# Reading a nanobody's interface with a fungal RRM domain

The starting design is a nanobody of 125 residues, modelled against an RRM domain-containing protein from Agaricomycotina, possibly just one domain of it. All structures and outcomes here are unverified predictions from a structural model.

Target sequence: MSFTQPNATLYVHNLNDKVKKEELRTQLYALFTTYGRVVDIVAMKGPRMRGQAFLVFADLAGATAALRACEGIVFYDKPMVRRRLMEFR

Starting nanobody: QVQLQESGGGLVQAGGSLRLSCAASGHNFIIFRVGWFRQAPGKEREFVGAINLITGKTSYADSVKDRFTISRDNAKNTVYLEMNNLKPEDTAVYYCAALAVDLDDDSDDTQIEYWGQGTQVTVSS

This is the structural model for those sequences.
Amino acid sequence: MSFTQPNATLYVHNLNDKVKKEELRTQLYALFTTYGRVVDIVAMKGPRMRGQAFLVFADLAGATAALRACEGIVFYDKPMVRRRLMEFR
Amino acid sequence: QVQLQESGGGLVQAGGSLRLSCAASGHNFIIFRVGWFRQAPGKEREFVGAINLITGKTSYADSVKDRFTISRDNAKNTVYLEMNNLKPEDTAVYYCAALAVDLDDDSDDTQIEYWGQGTQVTVSS
């Protein structure tokens, strides 16, 4: 029996790290809110955390819709890489 | 790669308290979930509780709700399980597990599950 299940958070990476974090947050929100309710966008501190963000959706349906709809999308001249995170159960 | 080490187990009287630690070490990973599991002799490993390291939200199995608390110290890369009002049925080997992404791997399937070696908790009646 698996101890994990899908969660409503997407991990996004390969983002353009020449875009200021505030602008990146604003534009990620604008893009992903079309697929579901975005509760938060989290960028972790540290030199290795550039070009990365966590998109927290209110529910799994929104996260799934966003994951499917954004396949292959180019965002600020870079192809966005994203995946749905798992959680323990 | 991530290594997890549990500590803080031991023998305690019923009604007592223990705090377990799960210390993480390794390079080039983001740990985004930590979970606590336990396994009593002859039983299957079961979920105890977890913390979402992105949001800070915690969740618990019904059997330990209101008695156990999960917290973290990001400076020490450590997650804690505070166990209060311990009962003999809490006797088990306790394991921490982590879900991590590899910062050096751009592949879509690099969410990796890591497990500690376990620490024994024995609650005497």
């Amino acid at each position: 029996m698996s101890f994990t299940q899908p969660n409503a958070t997407l991990y996004v990476h390969n983002l353009n790290d020449k875009v200021k974090k505030e602008e990146l947050r604003t534009q990620l929100y604008a893009l992903f809110t079309t697929y579901g309710r975005v509760v938060d966008i989290v960028a972790m501190k540290g030199p290795r955390m550039r070009g990365q963000a966590f998109l927290v959706f209110a529910d799994l349906a929104g996260a799934t819709a966003a994951l499917r709809a954004c396949e292959g999308i180019v965002f600020y001249d870079k192809p966005m890489v994203r995946r749905r995170l798992m959680e323990f159960r | 790669q991530v290594q997890l080490q549990e500590s803080g187990g031991g023998l305690v009287q019923a009604g007592g308290s223990l705090r377990l630690s799960c210390a993480a070490s390794g390079h080039n990973f983001i740990i985004f979930r930590v979970g606590w599991f336990r396994q009593a002799p002859g039983k299957e490993r079961e979920f105890v509780g977890a913390i979402n390291l992105i949001t800070g939200k915690t969740s618990y199995a019904d059997s330990v709700k209101d008695r156990f608390t999960i917290s973290r110290d990001n400076a020490k890369n450590t997650v804690y399980l505070e166990m209060n009002n311990l009962k003999p049925e809490d006797t088990a080997v306790y394991y921490c597990a982590a879900l991590a992404v590899d910062l050096d791997d751009d592949s879509d399937d690099t969410q990796i599950e890591y497990w500690g070696q376990g620490t024994q908790v024995t609650v005497s009646s």

Numbering runs sequentially along each chain, without an antibody scheme. Edits are always to the nanobody, and the target's residues are marked as such.

The nanobody's CDR1 and CDR2 loops lie against the target's strands around Y11, V42 and F54, with CDR1 also reaching helical R48 and M49. CDR3 runs past the target's R83 to F88, while framework residues F37, R45, F47 and W115 pack around the target's F3, F88 and R89. Each round edits the reference, the best design so far, and is compared with it.

## The loops over the target's strands

Problem 1. I30 packs against the target's Y11, M49 and F54, and D104 forms a salt bridge with target R48. G35 and D105 graze target F88 and R83, respectively. Should I30L with G35F, D104S and D105N be considered a gain-of-binding variant?

Solution. No, predicted binding falls sharply, and no reliable pose emerges. Losing the salt bridge or crowding a glycine site could be responsible, but the edits cannot be separated.

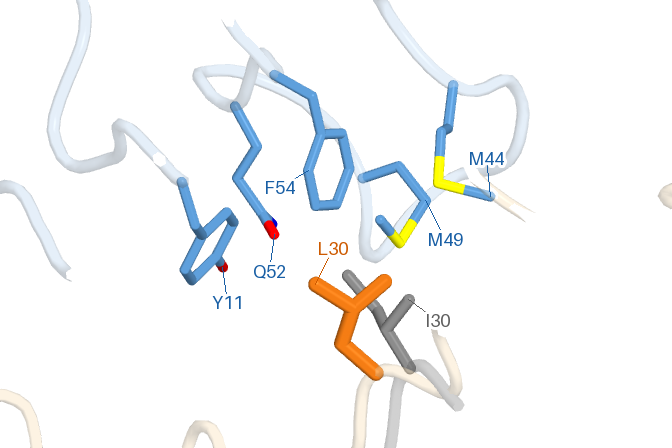
I30L near target Y11, M49 and F54, with the old side chain gray, the new one orange and the target blue. Dashes in these pictures mark polar contacts in a single prediction; the discussion ignores those that don't recur across predictions.

Problem 2. F32 rests on target L85, and I54 on target V42 and F54. G35 skims target F88, and D109 target R83. If F32Y, G35H, I54V and D109Y were made, would binding suffer?

Solution. Yes, it is predicted to suffer, and the pose becomes uncertain. Valine may cover the hydrophobic patch less fully, or position 35 may again lack room.

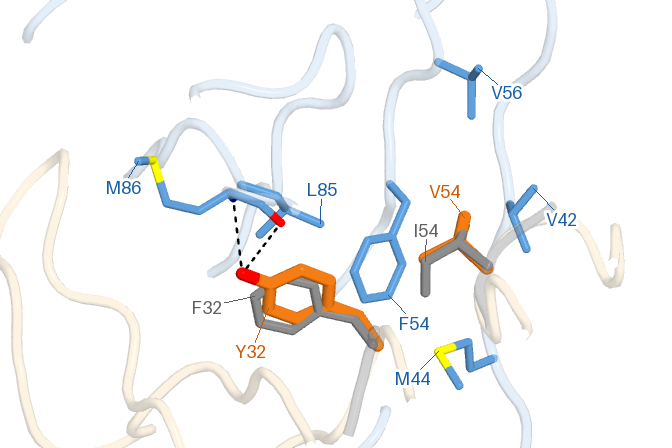
I54V and F32Y with target V42, F54 and L85.

Problem 3. F32 contacts target L85, and V101 target Y11. Does F32L with V101I make a stronger binder, a weaker one, or no change?

Solution. No change is predicted. L32 keeps target L85 and adds target F54, while I101 stays on target Y11. Both sites seem to accept these hydrophobic swaps.

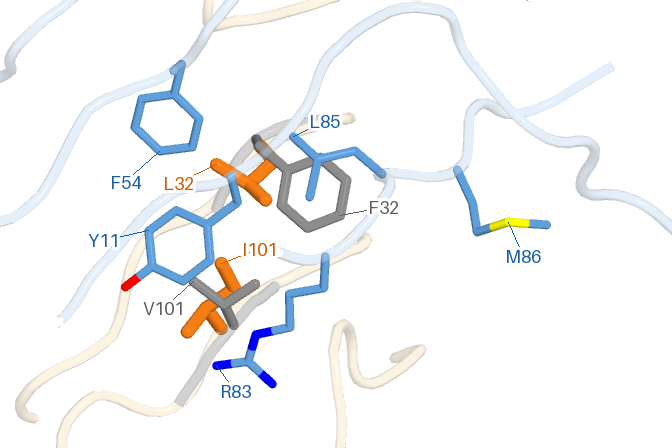
V101I and F32L with target Y11, F54 and L85.

Problem 4. L99 packs against the target's T4, M86, E87 and F88. I30 and L103 share target M49, and L53 has no consistent contact. Would I30Y, L53I, L99Q and L103Y together gain binding?

Solution. No, the computed loss is large, with no trustworthy pose. A polar glutamine may suit the pocket at 99 poorly, though either tyrosine could also crowd the interface.

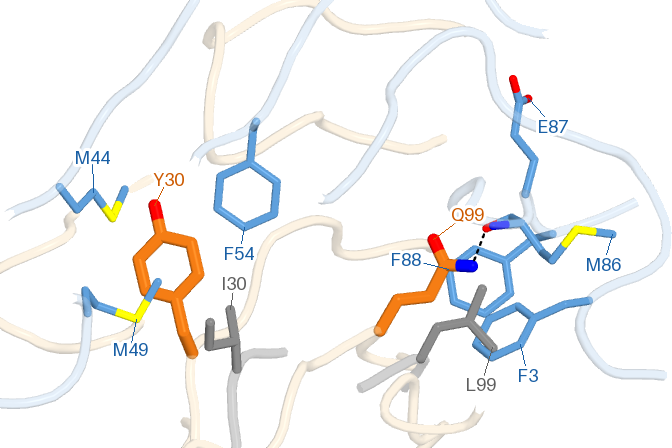
L99Q and I30Y with target M49, F54, M86 and F88.

## Around the target's F88 and the strand leading to it

Problem 5. A97 packs on target F88, which V34 only brushes. Would V34D with A97Y hurt binding?

Solution. Yes, badly, in the prediction, and the model finds no dependable pose. Both edits could disturb the nanobody itself: position 34 usually faces its core, where charge is costly, and tyrosine needs far more room than alanine.

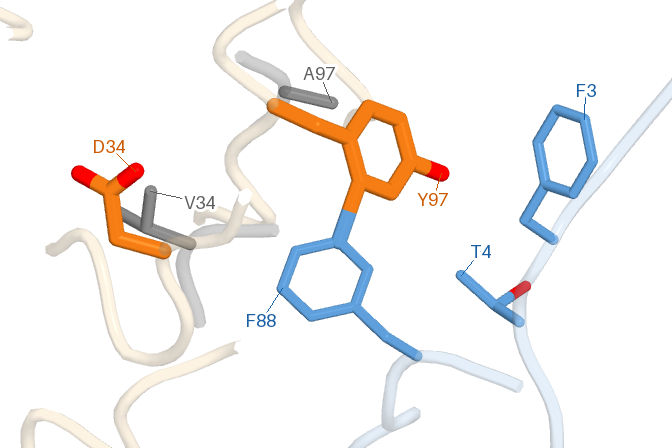
A97Y and V34D with target F3, T4 and F88.

Problem 6. N28 hydrogen-bonds to target R48, I54 covers target V42 and F54, and L53 has no steady partner. Q111 packs on target R83 and L85 and bonds to the backbone of target R84 and M86. Sort N28S with L53F, I54G and Q111Y: stronger, weaker or unchanged?

Solution. Much weaker, by prediction, with the pose unresolved. Glycine removes the hydrophobic side chain at 54, and tyrosine may be unable to reproduce glutamine's bonds; either could matter.

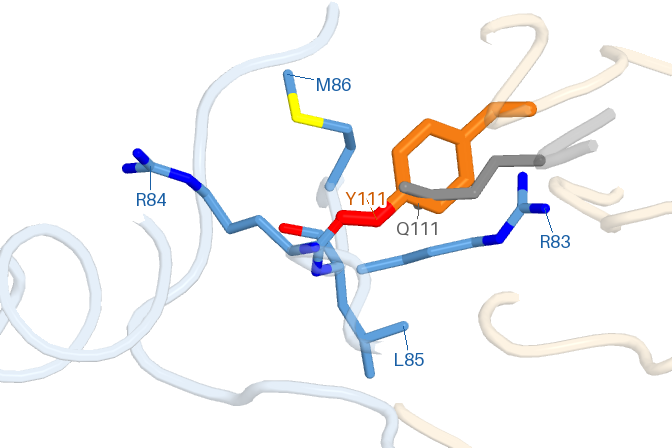
Q111Y beside target R83, R84, L85 and M86.

Problem 7. V34 lies at the edge of target F88, and L99 sits among target T4, M86, E87 and F88. Should V34P with L99I count as a gain?

Solution. No, it loses predicted binding and cannot be placed confidently. Proline may disrupt the strand, and isoleucine branches closer to the backbone than leucine, which could spoil the fit.

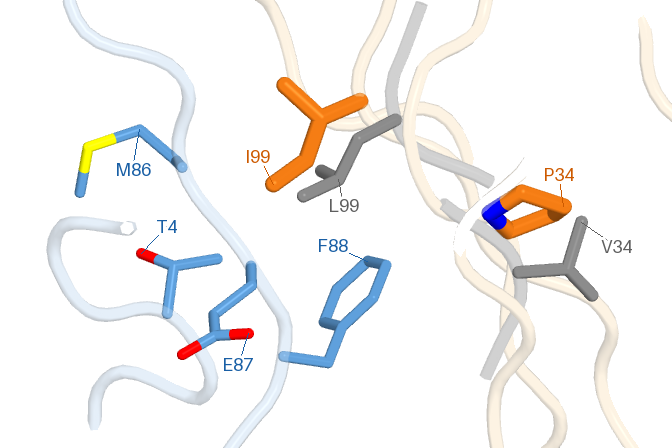
L99I and V34P with target T4, M86, E87 and F88.

Problem 8. R33 hydrogen-bonds to target N7 and packs on target E87 and F88. If R33S were made, would binding suffer?

Solution. No, predicted binding improves greatly, and this becomes the reference. S33 loses the bond and only grazes target E87 and F88, so the contacts do not explain the gain. Perhaps the long arginine was crowded or costly to bury.

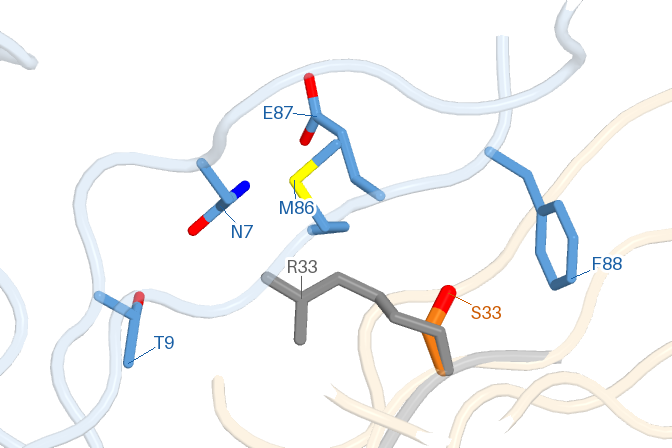
R33S with target N7, E87 and F88.

Problem 9. In this reference, F32 packs on target L85, L103 on target R48 and M49, and Q111 bonds to the backbone of target M86. A100 has no regular contact. Is F32Y with A100V, L103P and Q111E stronger, weaker or unchanged?

Solution. Stronger, the model predicts, and all four edits carry forward. Y32 keeps target L85 and bonds to the backbone of target M86, where E111 now packs. V100 has no steady contact, and P103 touches the target only lightly. N28 switches to a backbone bond with target R48, and I30 loses target M44 and F54. The tyrosine's new bond is a plausible contributor, but it is not isolated, and F32Y also appeared in round 2's loss.

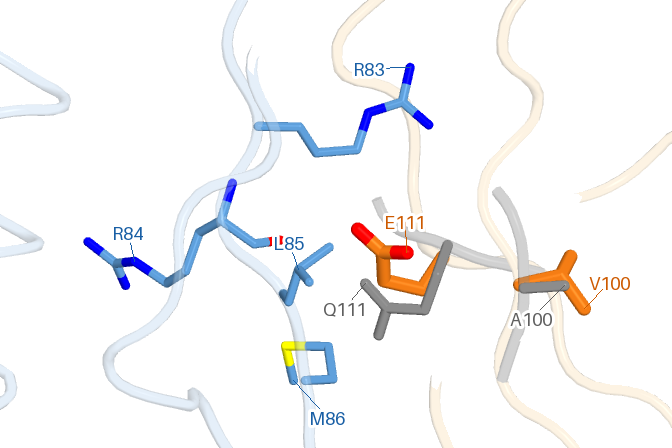
Q111E and A100V with target R83, L85 and M86.

## CDR1 and the length of CDR3

Problem 10. F29 makes no lasting contact with the target. Is F29I a gain-of-binding variant?

Solution. No, it is predicted to be neutral and is not kept. I29 also stays clear of the target. Elsewhere, A50 gains packing on target F88 and N28 loses its bond to target R48, changes that may offset each other.

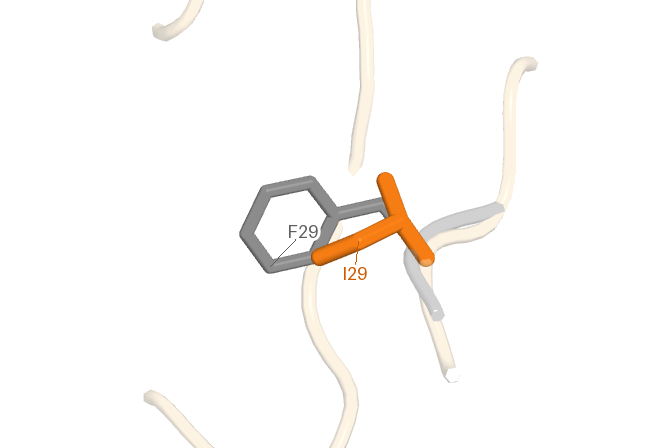
F29I, with no target residue near enough to draw.

Problem 11. A97 and L99 both pack on target F88, with L99 also meeting target T4, M86 and E87. D102 brushes target Y11, and D108 target R83. Would A97F, L99M, D102G and D108S harm binding?

Solution. Yes, modelled binding drops steeply. F97 still meets target F88, but M99 loses target T4 and E87. New contacts appear, including a bond from S108's backbone to target R83, yet F47 loses target R89 and W115 loses target F3. Bulk at 97 may pry the framework away, which would also fit round 5.

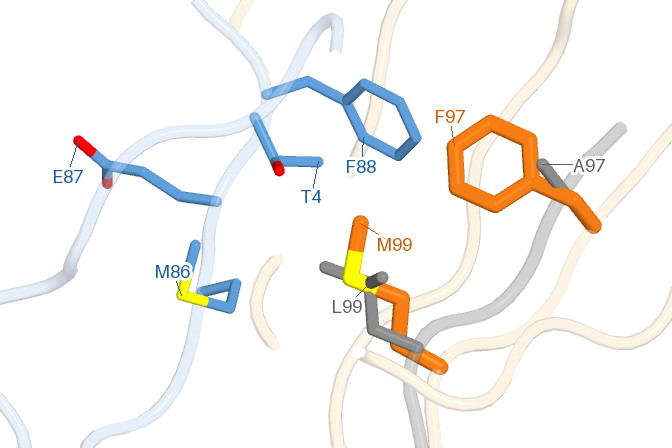
L99M and A97F with target T4, M86, E87 and F88.

Problem 12. D105 and D109 both skim target R83, and D105 also target H13. Where does D105S with D109P belong: stronger, weaker or no change?

Solution. No change in predicted binding, so the reference stands. The new residues touch just as lightly, though E111 loses its packing on target M86. Neither acidic side chain appears essential.

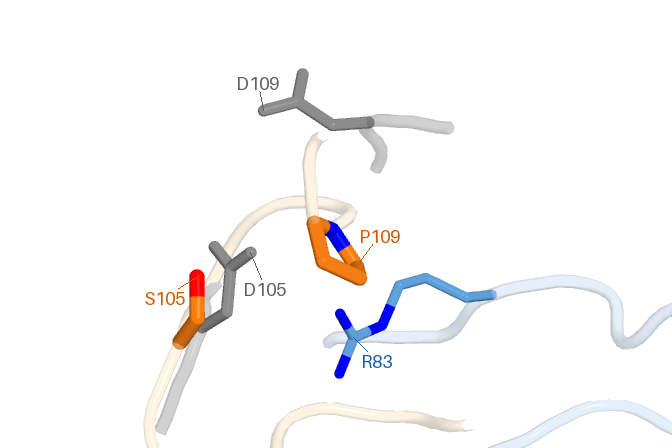
D105S and D109P near target R83.

Problem 13. I30 packs on target M49, while V34, L53 and D108 graze target F88, M44 and R83, respectively. Would I30N, V34L, L53V and D108T gain binding?

Solution. No, a large loss is predicted, and the pose shifts. N30 still meets target M49, but V53 and T108 have no steady contact, and N28 loses its bond to target R48. A polar residue at 30 or a reshaped core at 34 might unsettle CDR1.

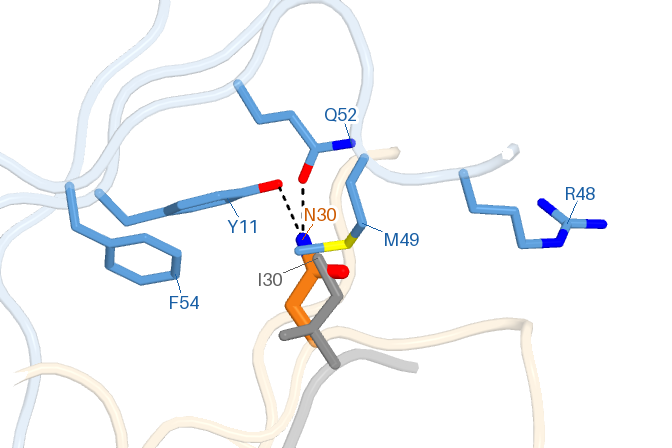
I30N with target Y11, R48, M49 and F54.

Problem 14. N28 bonds through its backbone to target R48. Would binding suffer with N28V?

Solution. No, it is expected to hold steady, and the edit is not kept. V28 retains the bond and adds packing on target R48. A backbone bond needs no particular side chain, which probably explains the tolerance.

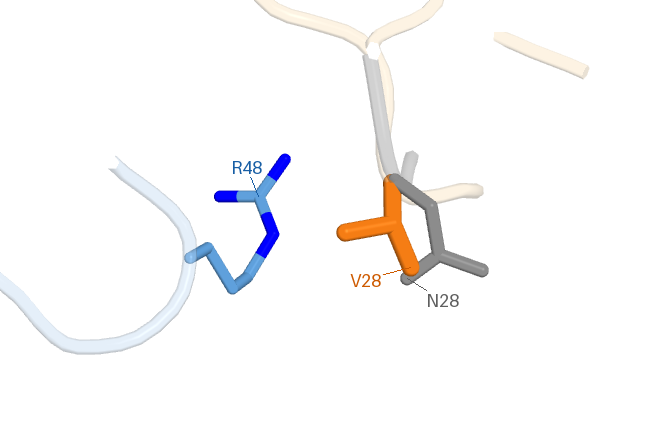
N28V beside target R48.

## The base of CDR3 and its neighbouring loops

Problem 15. F29 has no steady partner, and E113 lightly touches target T4 and F88. Sort F29I with E113V: stronger, weaker or unchanged?

Solution. Stronger in the prediction, making this the new reference. V113 packs on target F88, and the changes at A50 and N28 repeat those of round 10. Since F29I alone was neutral, E113V probably drives the gain, placing a hydrophobic side chain against the aromatic ring where a charge used to be.

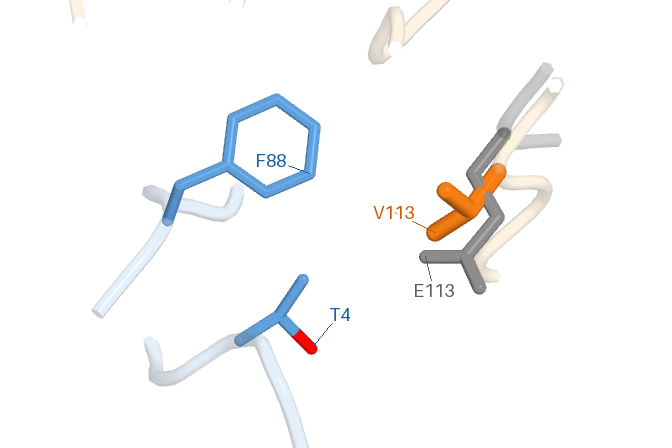
E113V with target T4 and F88.

Problem 16. L99 still packs on target T4, M86, E87 and F88. Should L99E be considered a gain?

Solution. No, it loses predicted binding. E99 adds bonds to the backbone of target E87 and F88 but loses target T4, and I54 loses target M44. The bonds probably cannot repay the cost of burying a charge and giving up leucine's fit.

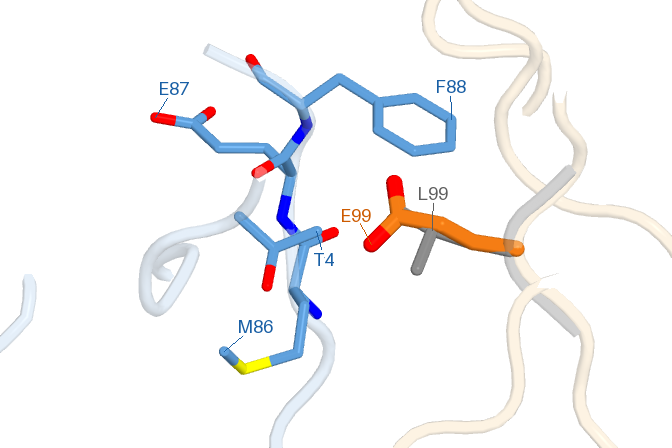
L99E among target T4, M86, E87 and F88.

Problem 17. N52 just reaches target N7, and D102 target Y11. Would N52H with D102W weaken binding?

Solution. No, computed binding holds steady, and the reference stays. H52 brushes more of the target, including T9 and L85, while W102 still only grazes target Y11. Neighbours gain contacts with target R83 and M86, and I54 loses target M44. The larger rings apparently find nothing to pack firmly against.

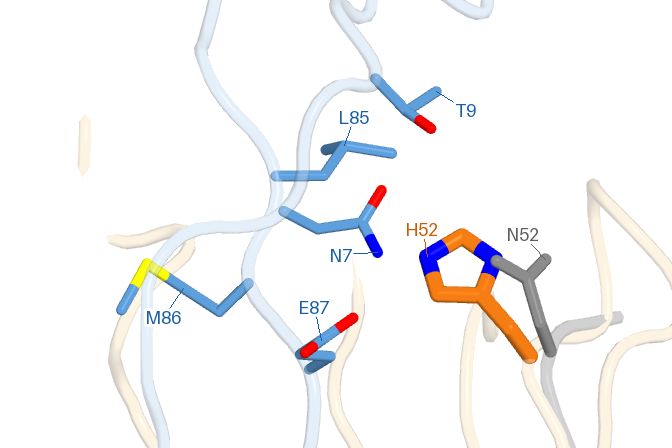
N52H with target N7, T9, L85, M86 and E87.

Problem 18. I30 packs on target M49, S33 and G35 border target F88, and S107 skims target R83. Is I30L with S33F, G35D and S107G stronger, weaker or unchanged?

Solution. Far weaker by prediction, without a credible pose. Restored bulk at 33 or a charge at 35 could be the cause, although I30L also featured in round 1's loss.

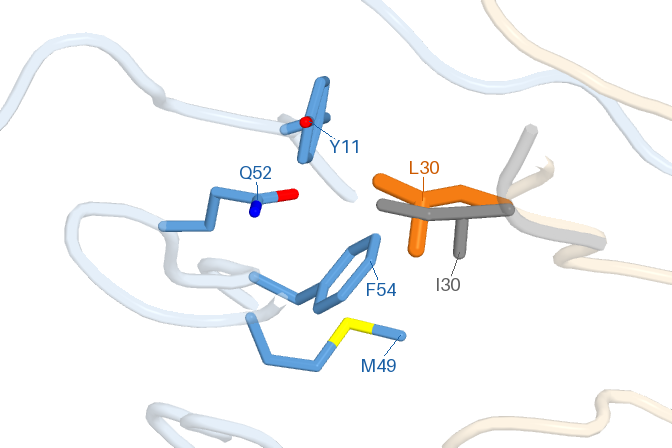
I30L, laid onto the earlier design's pose, with target Y11, M49, Q52 and F54.

## What this target wants

The best design comes from round 15 and carries F29I, F32Y, R33S, A100V, L103P, Q111E and E113V. Its predicted binding is far better than the start's, and its interface is modelled with confidence.

Final nanobody: QVQLQESGGGLVQAGGSLRLSCAASGHNIIIYSVGWFRQAPGKEREFVGAINLITGKTSYADSVKDRFTISRDNAKNTVYLEMNNLKPEDTAVYYCAALVVDPDDDSDDTEIVYWGQGTQVTVSS

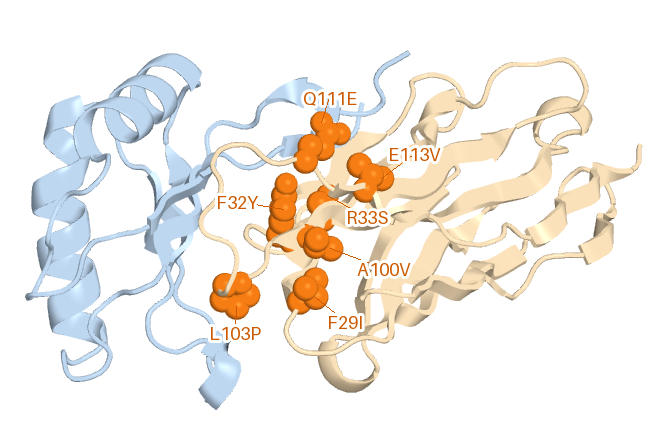
The final complex, target pale blue and nanobody pale orange, with side chains that differ from the start as orange spheres.

The predictions favor a snug hydrophobic surround for target F88, supplied by F37, F47, A50, A97, L99 and V113, with F37, R45 and W115 covering target F3. They favor leucine at 99, valine over glutamate at 113 and, most clearly, a small serine over arginine at 33.

Along the target's strands, the final model has Y32 packing on target L85 and bonding to the backbone of target M86, I54 on target V42, M44 and F54, and V101 on target Y11 and R83. I30 covers target M49. Polar contacts complete the interface: D108 with target R82, E111 with target T4, and backbone bonds from CDR3 to target R83 and H13.

The predictions tolerate the swaps tried at 28, 29, 52 and 101 and disfavor glutamate at 99. Bulk at 35 or 97 and replacements of I30, V34 or I54 are also best avoided, though those edits lost only in combination with others.